Antibody mutations at the surface of a Chitinophaga DUF4945 protein

The target, a DUF4945 domain-containing protein from Chitinophaga, possibly just one domain of it: MKKIWIVFAVLLCCGACRKADIADKPGVSLPPVTNLALTAKDAGHVTLSWQIPTAIPTEIQQPLSVSVEVTQIVSAMKTISLSTELLPGAPVTYEYTLPDAAATYHFTVKLVGNTKKVDVNYSGTVYSPGETVANK

The starting antibody Fv: VH: QVQLKQSGPGLVQPSQSLSITCTVSGFSLTSYGVHWVRQSPGKGLEWLGVIWGAGNKHYNTPFTSRLSINKDNSKSQVFFKMNSLQSNDTAIYYCARTGKGEPFVLAYWGQGTLVTVSA VL: DILLTQSPVILSVSPGERVSFSCRASQSNNNIVHWYQQRTNGSPRLLIKYDDMLESGIPSRFSGSGSGTDFTLSINSVESEDIADYYCQQNHNFRLTFGAGTKLELK

Modelled complex:
Amino acid sequence: MKKIWIVFAVLLCCGACRKADIADKPGVSLPPVTNLALTAKDAGHVTLSWQIPTAIPTEIQQPLSVSVEVTQIVSAMKTISLSTELLPGAPVTYEYTLPDAAATYHFTVKLVGNTKKVDVNYSGTVYSPGETVANK
Amino acid sequence: QVQLKQSGPGLVQPSQSLSITCTVSGFSLTSYGVHWVRQSPGKGLEWLGVIWGAGNKHYNTPFTSRLSINKDNSKSQVFFKMNSLQSNDTAIYYCARTGKGEPFVLAYWGQGTLVTVSA
Amino acid sequence: DILLTQSPVILSVSPGERVSFSCRASQSNNNIVHWYQQRTNGSPRLLIKYDDMLESGIPSRFSGSGSGTDFTLSINSVESEDIADYYCQQNHNFRLTFGAGTKLELK
């Protein structure tokens, strides 16, 4: 015996009908840094260097900031975020002293900028895609 | 064998300075961080700071103004100094070495130094 | 700062029983904890690193687990030499914090 339930599959479409009130601003993005490199000067000291692209949208207030996230890689499934530093004034280098040079560290660099005009329907902060280098 | 040997216990008068020497053997101070941790009944285990292999340092925020950690790599010695001691600084003070490639894991500990701040 | 809360304060067990120590982090991030044993009049001793990695020379009856905010140290069959205080530890922004500890005692 088959019971066919007509699912009063009701239509809880209320959530599905709602519009998002806050979204990232369309058409405003930052390019990633280029030529990201890491140079080890001696045991435990590294210098990051990069270039900031010239084609920055006019909607973005300058100078940009640079975000540097340092992550220790313990294993494929275990990572530790050590720091995230926001560097003002669009620098192109960053000096870092490793806690332990035998450990593996990833450095992720992003450009960060704010839109010149505030729009309550969109976030004013824009991040570039990250570029990553490792000490080994 | 990795060893961390701390200088002996101290009786310290209020407002005076504390100095502890951690003498290490079985490893190079250029290759490992040495952390300092104290233990008291009121606060339990409390991290104070670290000196890294390259000689850079981090201090726990409450201690920044009165803590100094230095080392002499050739003598295999780490020097801990804390100024302006008060009665709530009474504790056992430890130096501890990191694990290999494990800068925030305290793999080897000194024997501890009991420090008593008299009233 | 990330606060580590250990519970209970005291564990009383019979030899051979399984026991578990709880450590809870105050914030939900990619927390990682390490575990230490301290016997009376002794220095802390590393047992477990990175949540679940047994340190060399530590008996296999010790194990660690957990993620997020909830972490557990376990002894699958308690021995008399395991009578000690147990501490969890983490780091965030280069600052190390410890739990207040759990005392293991025999009934």

Numbering runs sequentially along each chain. Antibody residues carry VH or VL, and all others belong to the target. Structures and effects on binding alike are computed, not measured.

The site spans strands and loops. VH W52, VH P103, VH F104 and VL F94 gather around P99, while VH N56 rests on T97 and the VH G101 backbone hydrogen-bonds to D100. VL N30, VL I32, VL Y50 and VL D51 cover V74 and K78 to I80. This design is the first lead.

1. Does the antibody bind better with VH W to I at position 52, VH K to E at 100, VL D to L at 52 and VL N to G at 93? Prediction: no, about the same. VH I52 only grazes P99, where tryptophan packed, and the other mutated sites have little contact before or after. VL N30 loses its hydrogen bonds to T79, perhaps offset by new contacts from VL N31 to K78 and VL I32 to V74. The lead stands.

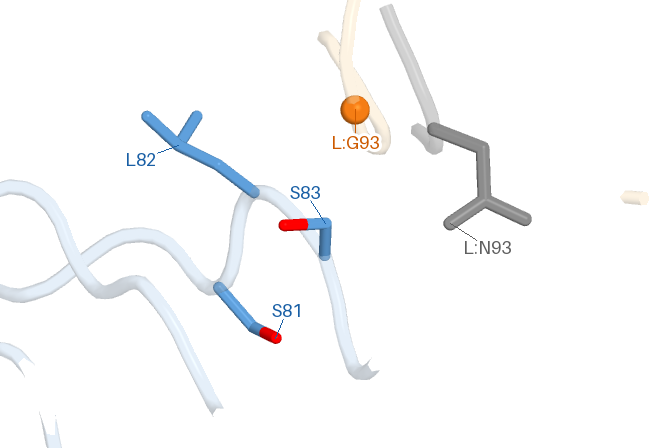
VL N to G at 93 near S81, L82 and S83, with the old side chain gray, the new orange and target residues blue. Dashes in these pictures mark polar contacts in a single prediction; the text follows the consensus of the predictions, so the two can differ.

2. Would a variant with VH G to N at position 101 and VL Y to D at 50 bind less well than the current lead? Prediction: yes, far less well. No reliable pose emerges. Asparagine may crowd the backbone bond from VH G101 to D100, and aspartate is a poor substitute for a ring lying on hydrophobic V74 and I80.

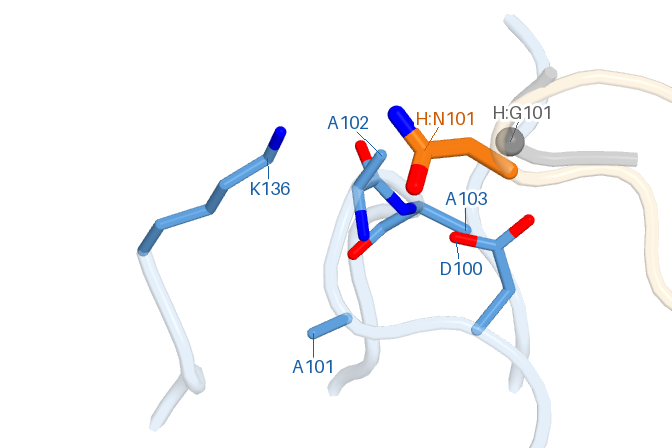
VH G to N at 101, overlaid on the earlier pose near D100, A102 and A103.

3. Do VH F to Y at position 104 and VL I to A at 32 make the antibody less effective at binding? Prediction: yes, much less effective. Its placement becomes uncertain. VH F104 sits against L82 and P99, nonpolar surroundings that may not accommodate a hydroxyl, while alanine shortens the side chain touching I80.

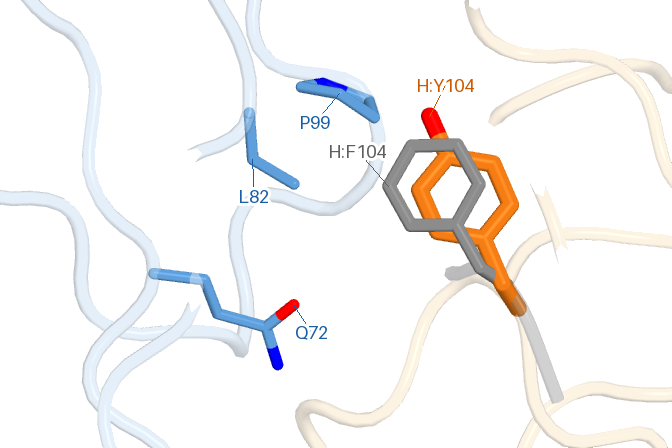
VH F to Y at 104 beside Q72, L82 and P99.

4. What is the expected effect of VH A to I at position 54 and VH N to Q at 56? Prediction: enhanced binding. In CDR-H2, alanine barely reaches H45 and T97, whereas VH I54 packs against G44 and H45. VH Q56 keeps the contact with T97. The larger hydrophobic side chain plausibly fills spare room, though the mutations are not tested separately. Both enter the current lead.

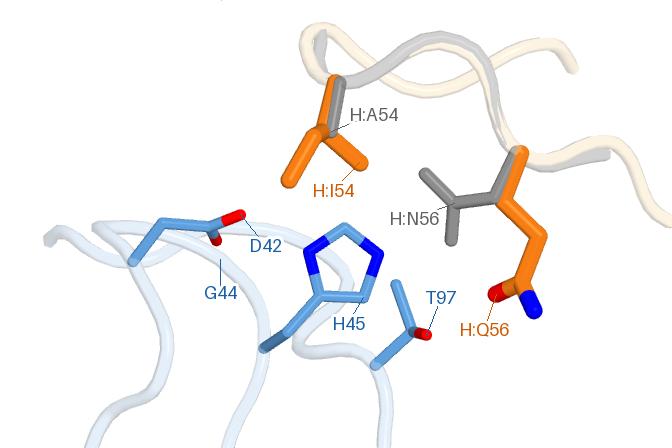
VH A to I at 54 and VH N to Q at 56 near D42, G44, H45 and T97, with the old antibody overlaid on the new pose.

5. How is affinity affected by VH W to F at position 52, VL N to A at 91 and VL H to Y at 92? Prediction: no discernible effect. VH F52 covers P99 as tryptophan did, and VL position 91 remains marginal. VL Y92 turns a glancing contact with S81 into packing, and VL I32 picks up T79, but without net benefit. The lead is unchanged.

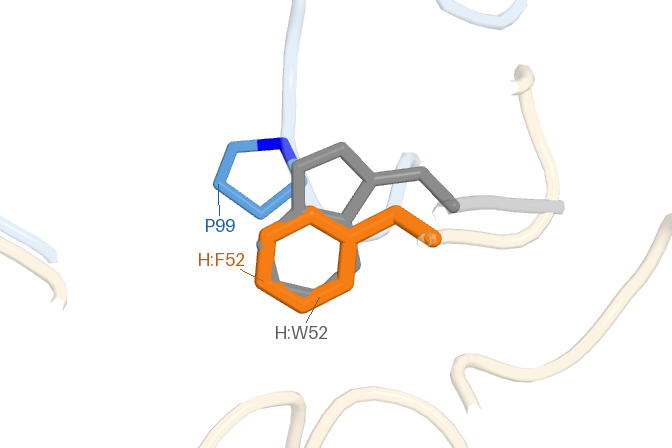
VH W to F at 52 beside P99.

6. What's the likely effect of VH W to F at position 52, VH K to Y at 100 and VL H to Y at 92? Prediction: likely a gain in binding. VH F52 and VL Y92 behave as in round 5. VH Y100 lays its ring on A102, which lysine only brushed, and the comparison suggests this matters, although VL position 91 also differs between those rounds. Despite losing the VL D51 salt bridge to K78 and VH P103 packing on Q72, this becomes the current lead.

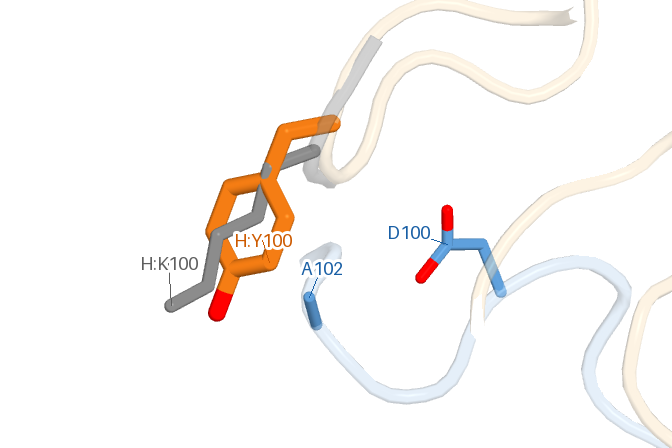
VH K to Y at 100 beside D100 and A102.

7. Is binding better with VH I to Q at position 54, VH Y to I at 100, VH F to H at 104 and VL N to H at 91? Prediction: no, far worse. VH Q54 retains G44 but gives up H45 and T97, VH I100 scarcely reaches A102, and VH H104 leaves P99 and only skims L82. New packing of VL H91 on I80 and a restored VL D51 salt bridge apparently cannot repay so much lost nonpolar contact.

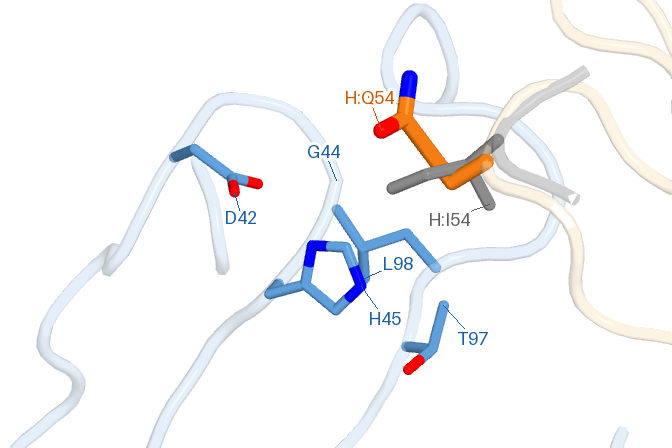
VH I to Q at 54 near G44, H45 and T97.

8. Would VH Q to L at position 56, VH P to Y at 103, VH F to L at 104 and VL I to W at 32 weaken binding? Prediction: yes, greatly. No dependable complex is found. The original residues touch T97, P99, D100, L82, K78 and I80. All the replacements offer hydrophobic surface, so shape may be the problem, particularly where CDR-H3 meets P99.

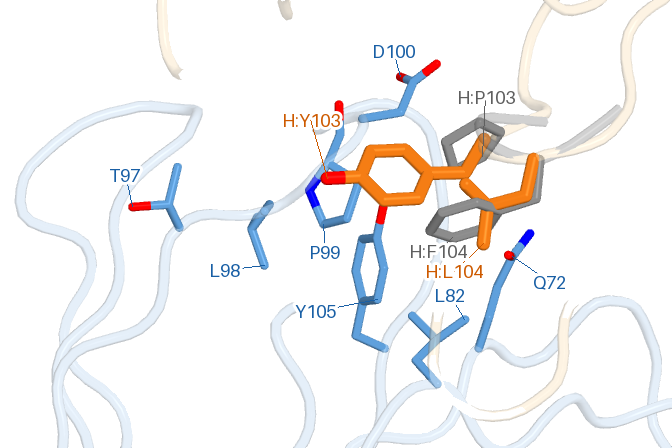
VH P to Y at 103 and VH F to L at 104, overlaid on the earlier pose near L82, P99 and D100.

9. Do VH Y to N at position 100, VH G to P at 101, VH P to T at 103 and VL Y to N at 92 render the antibody less effective? Prediction: yes, far less effective. The pose is unresolved. The rings on A102 and S81 are gone, and exchanging glycine and proline residues probably reshapes CDR-H3 where it meets P99 and D100.

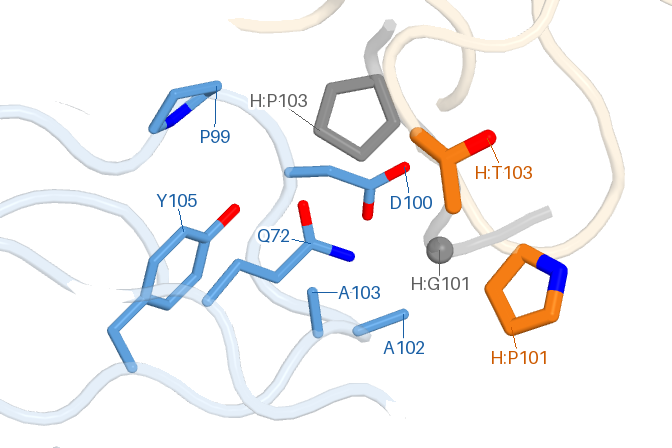
VH G to P at 101 and VH P to T at 103, overlaid on the earlier pose near Q72, P99 and D100.

10. What should be expected from VH F to I at position 104, VL S to Y at 28, VL N to R at 30 and VL N to Y at 93? Prediction: diminished binding. VH I104 touches I80 instead of L82 and P99. VL Y93 packs along S81 to S83 and hydrogen-bonds to T84, but the backbone bond with L82 disappears. VL Y28 and VL R30 add little. Extra contact at the edge seemingly fails to replace the central packing.

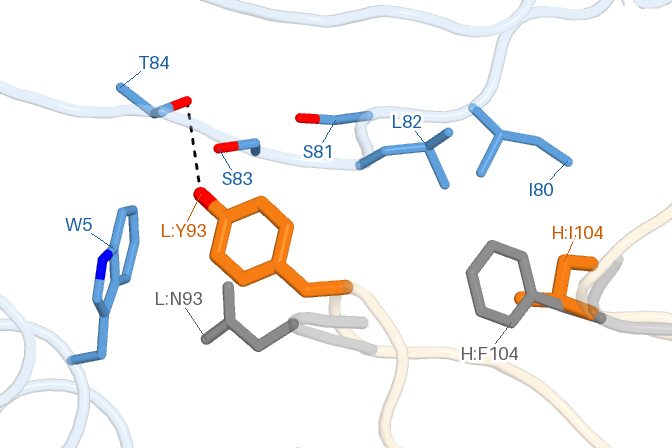
VL N to Y at 93 and VH F to I at 104 near I80 to T84, with the old antibody overlaid on the new pose.

11. What happens to affinity with VH Y to T at position 100, VL N to D at 30, VL I to F at 32 and VL F to Y at 94? Prediction: it decreases sharply. VH T100 loses A102, and VL D30 stays peripheral. VL F32 adds packing on T79, while VL Y94 hydrogen-bonds to S83 and Y96 but leaves P99. The lost packing on A102 and P99 may outweigh these additions.

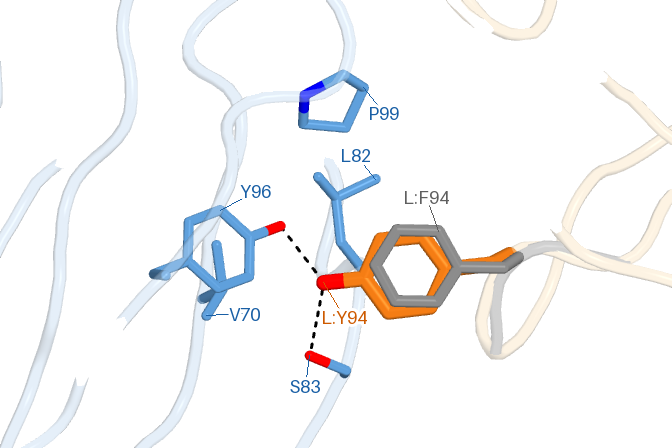
VL F to Y at 94 near S83, Y96 and P99, with the old antibody overlaid on the new pose.

12. What is likely to follow from VH F to W at position 52, VH Y to P at 100, VH F to Y at 104 and VL N to D at 29? Prediction: likely a large loss in binding. No trustworthy pose remains. VH W52 has already proved compatible with P99, and VL N29 hardly touches S81. Suspicion falls on removing the ring from A102 and, as in round 3, adding a hydroxyl near L82 and P99.

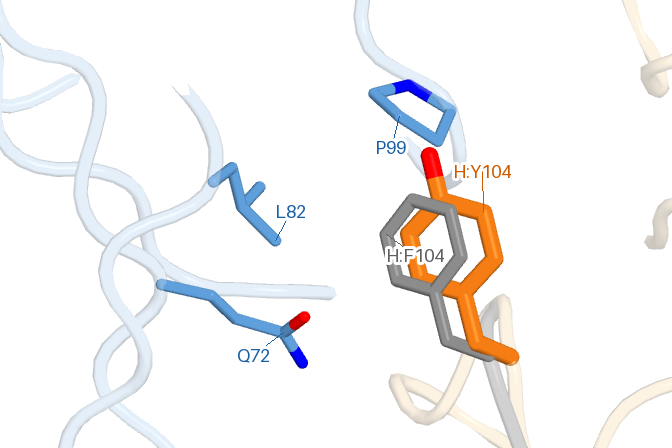
VH F to Y at 104 next to Q72, L82 and P99.

13. Does the antibody bind better with VH I to E at position 54 and VL N to D at 91? Prediction: no, worse. VH E54 still packs against G44 and H45, but loses T97 and brings a negative charge close to D42, which probably repels it. VL D91, like the asparagine, only brushes I80 and L82.

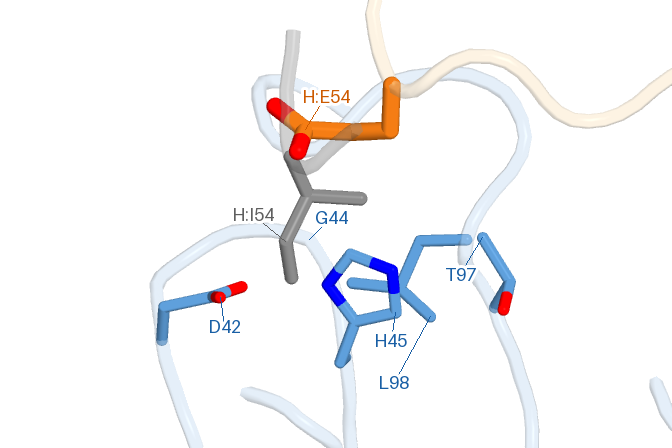
VH I to E at 54 near D42, G44, H45 and T97.

14. Would a variant with VH P to L at position 103, VH F to L at 104 and VL D to Y at 52 bind less well than the current lead? Prediction: yes, much less well. It cannot be placed reliably. Flexible leucines may not reproduce the fit of the rings against P99, and tyrosine cannot form the salt bridge that VL D52 makes with K78 in this lead.

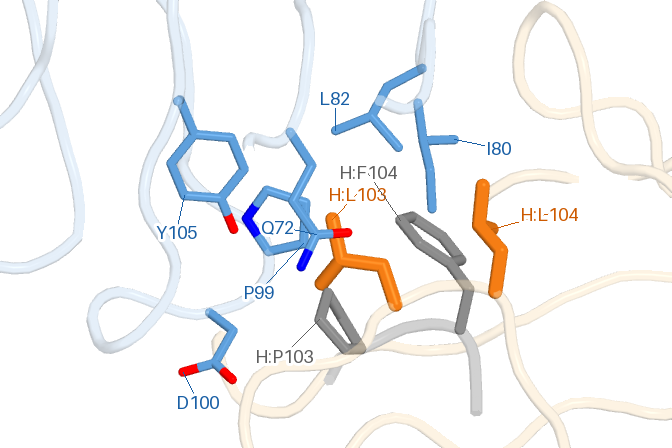
VH P to L at 103 and VH F to L at 104 near L82, P99 and D100.

15. Is the antibody less effective with VH G to Y at position 101, VH P to A at 103, VL N to K at 30 and VL N to H at 93? Prediction: yes, far less effective. Its position is again uncertain. Tyrosine may crowd D100 while alanine relaxes the loop over P99. The VL mutations alter a faint contact with T79 and I80 and the residue whose backbone pairs with L82.

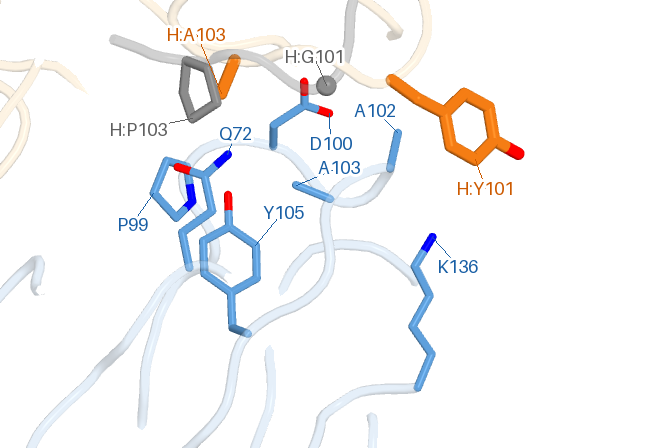
VH G to Y at 101 and VH P to A at 103 near Q72, P99 and D100.

16. What is the expected effect of VH P to Y at position 103, VL I to F at 32 and VL N to V at 91? Prediction: greatly diminished binding. No convincing pose appears. VL N91 has little contact to lose, so the likelier causes are bulky rings replacing the proline on P99 and D100 and the isoleucine on K78 and I80.

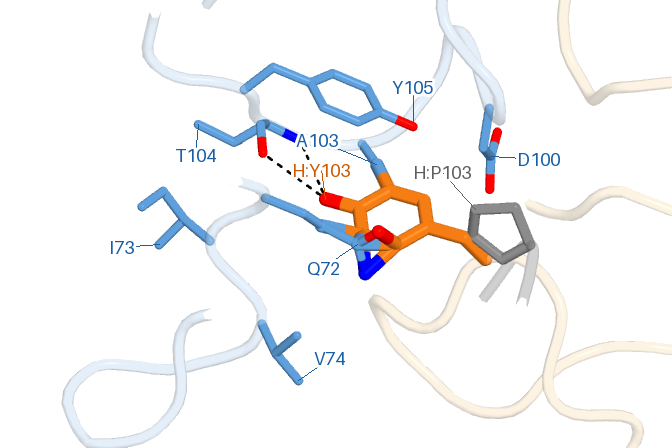
VH P to Y at 103 near Q72, D100 and Y105.

17. How is affinity affected by VL N to D at position 29, VL N to I at 31, VL I to A at 32 and VL N to A at 91? Prediction: it increases. VL A32 keeps I80 but releases K78, and the other mutated residues only graze S81. VL N30 gains a backbone hydrogen bond with S81, VL M53 packs on V74, and VL D51 takes over the K78 salt bridge from VL D52. Smaller side chains may let VL settle against the strand, though no mutation is isolated. All are kept. The tolerated VL A32 also points to VH Y104 as the trouble in round 3.

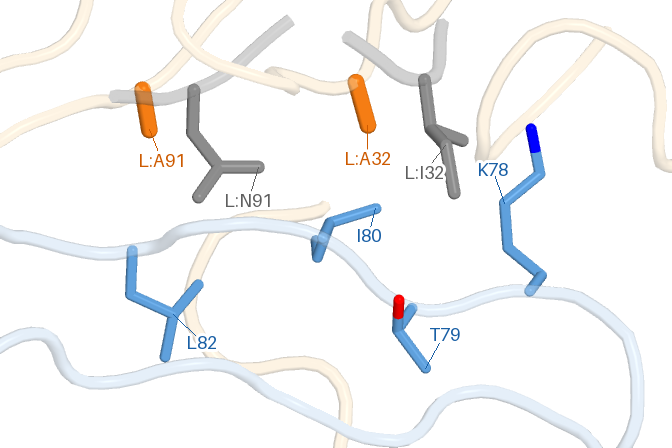
VL I to A at 32 and VL N to A at 91 near K78, T79, I80 and L82.

The best design combines rounds 4, 6 and 17 and is predicted to bind far better than the start, with a confidently modelled interface: VH: QVQLKQSGPGLVQPSQSLSITCTVSGFSLTSYGVHWVRQSPGKGLEWLGVIFGIGQKHYNTPFTSRLSINKDNSKSQVFFKMNSLQSNDTAIYYCARTGYGEPFVLAYWGQGTLVTVSA VL: DILLTQSPVILSVSPGERVSFSCRASQSDNIAVHWYQQRTNGSPRLLIKYDDMLESGIPSRFSGSGSGTDFTLSINSVESEDIADYYCQQAYNFRLTFGAGTKLELK

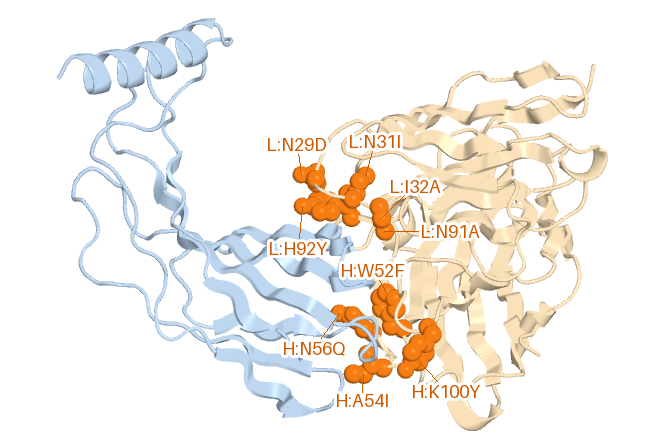
The final complex, with the target pale blue, the antibody pale orange and side chains that differ from the start as orange spheres.

What does this target want? The predictions favor a closely fitted nonpolar cluster around P99 and L82, made of VH F104, VH P103, VL F94 and an aromatic residue at VH position 52, with VH G101 bonding through its backbone to Q72 and D100. Around it, they favor hydrophobic VH I54 on G44, H45 and T97, VH Q56 on T97, and VH Y100 on A102. On the VL side, the preferred design has VL Y50 over V74 and I80, a small VL A32, an acid facing K78, VL Y92 along S81 to T84, and backbone pairing from VL N30 and VL N93.

The predictions argue against an acid near D42, large rings at VL position 32, and replacing VH G101, VH P103 or VH F104. Every such variant fares worse, though always with other mutations present.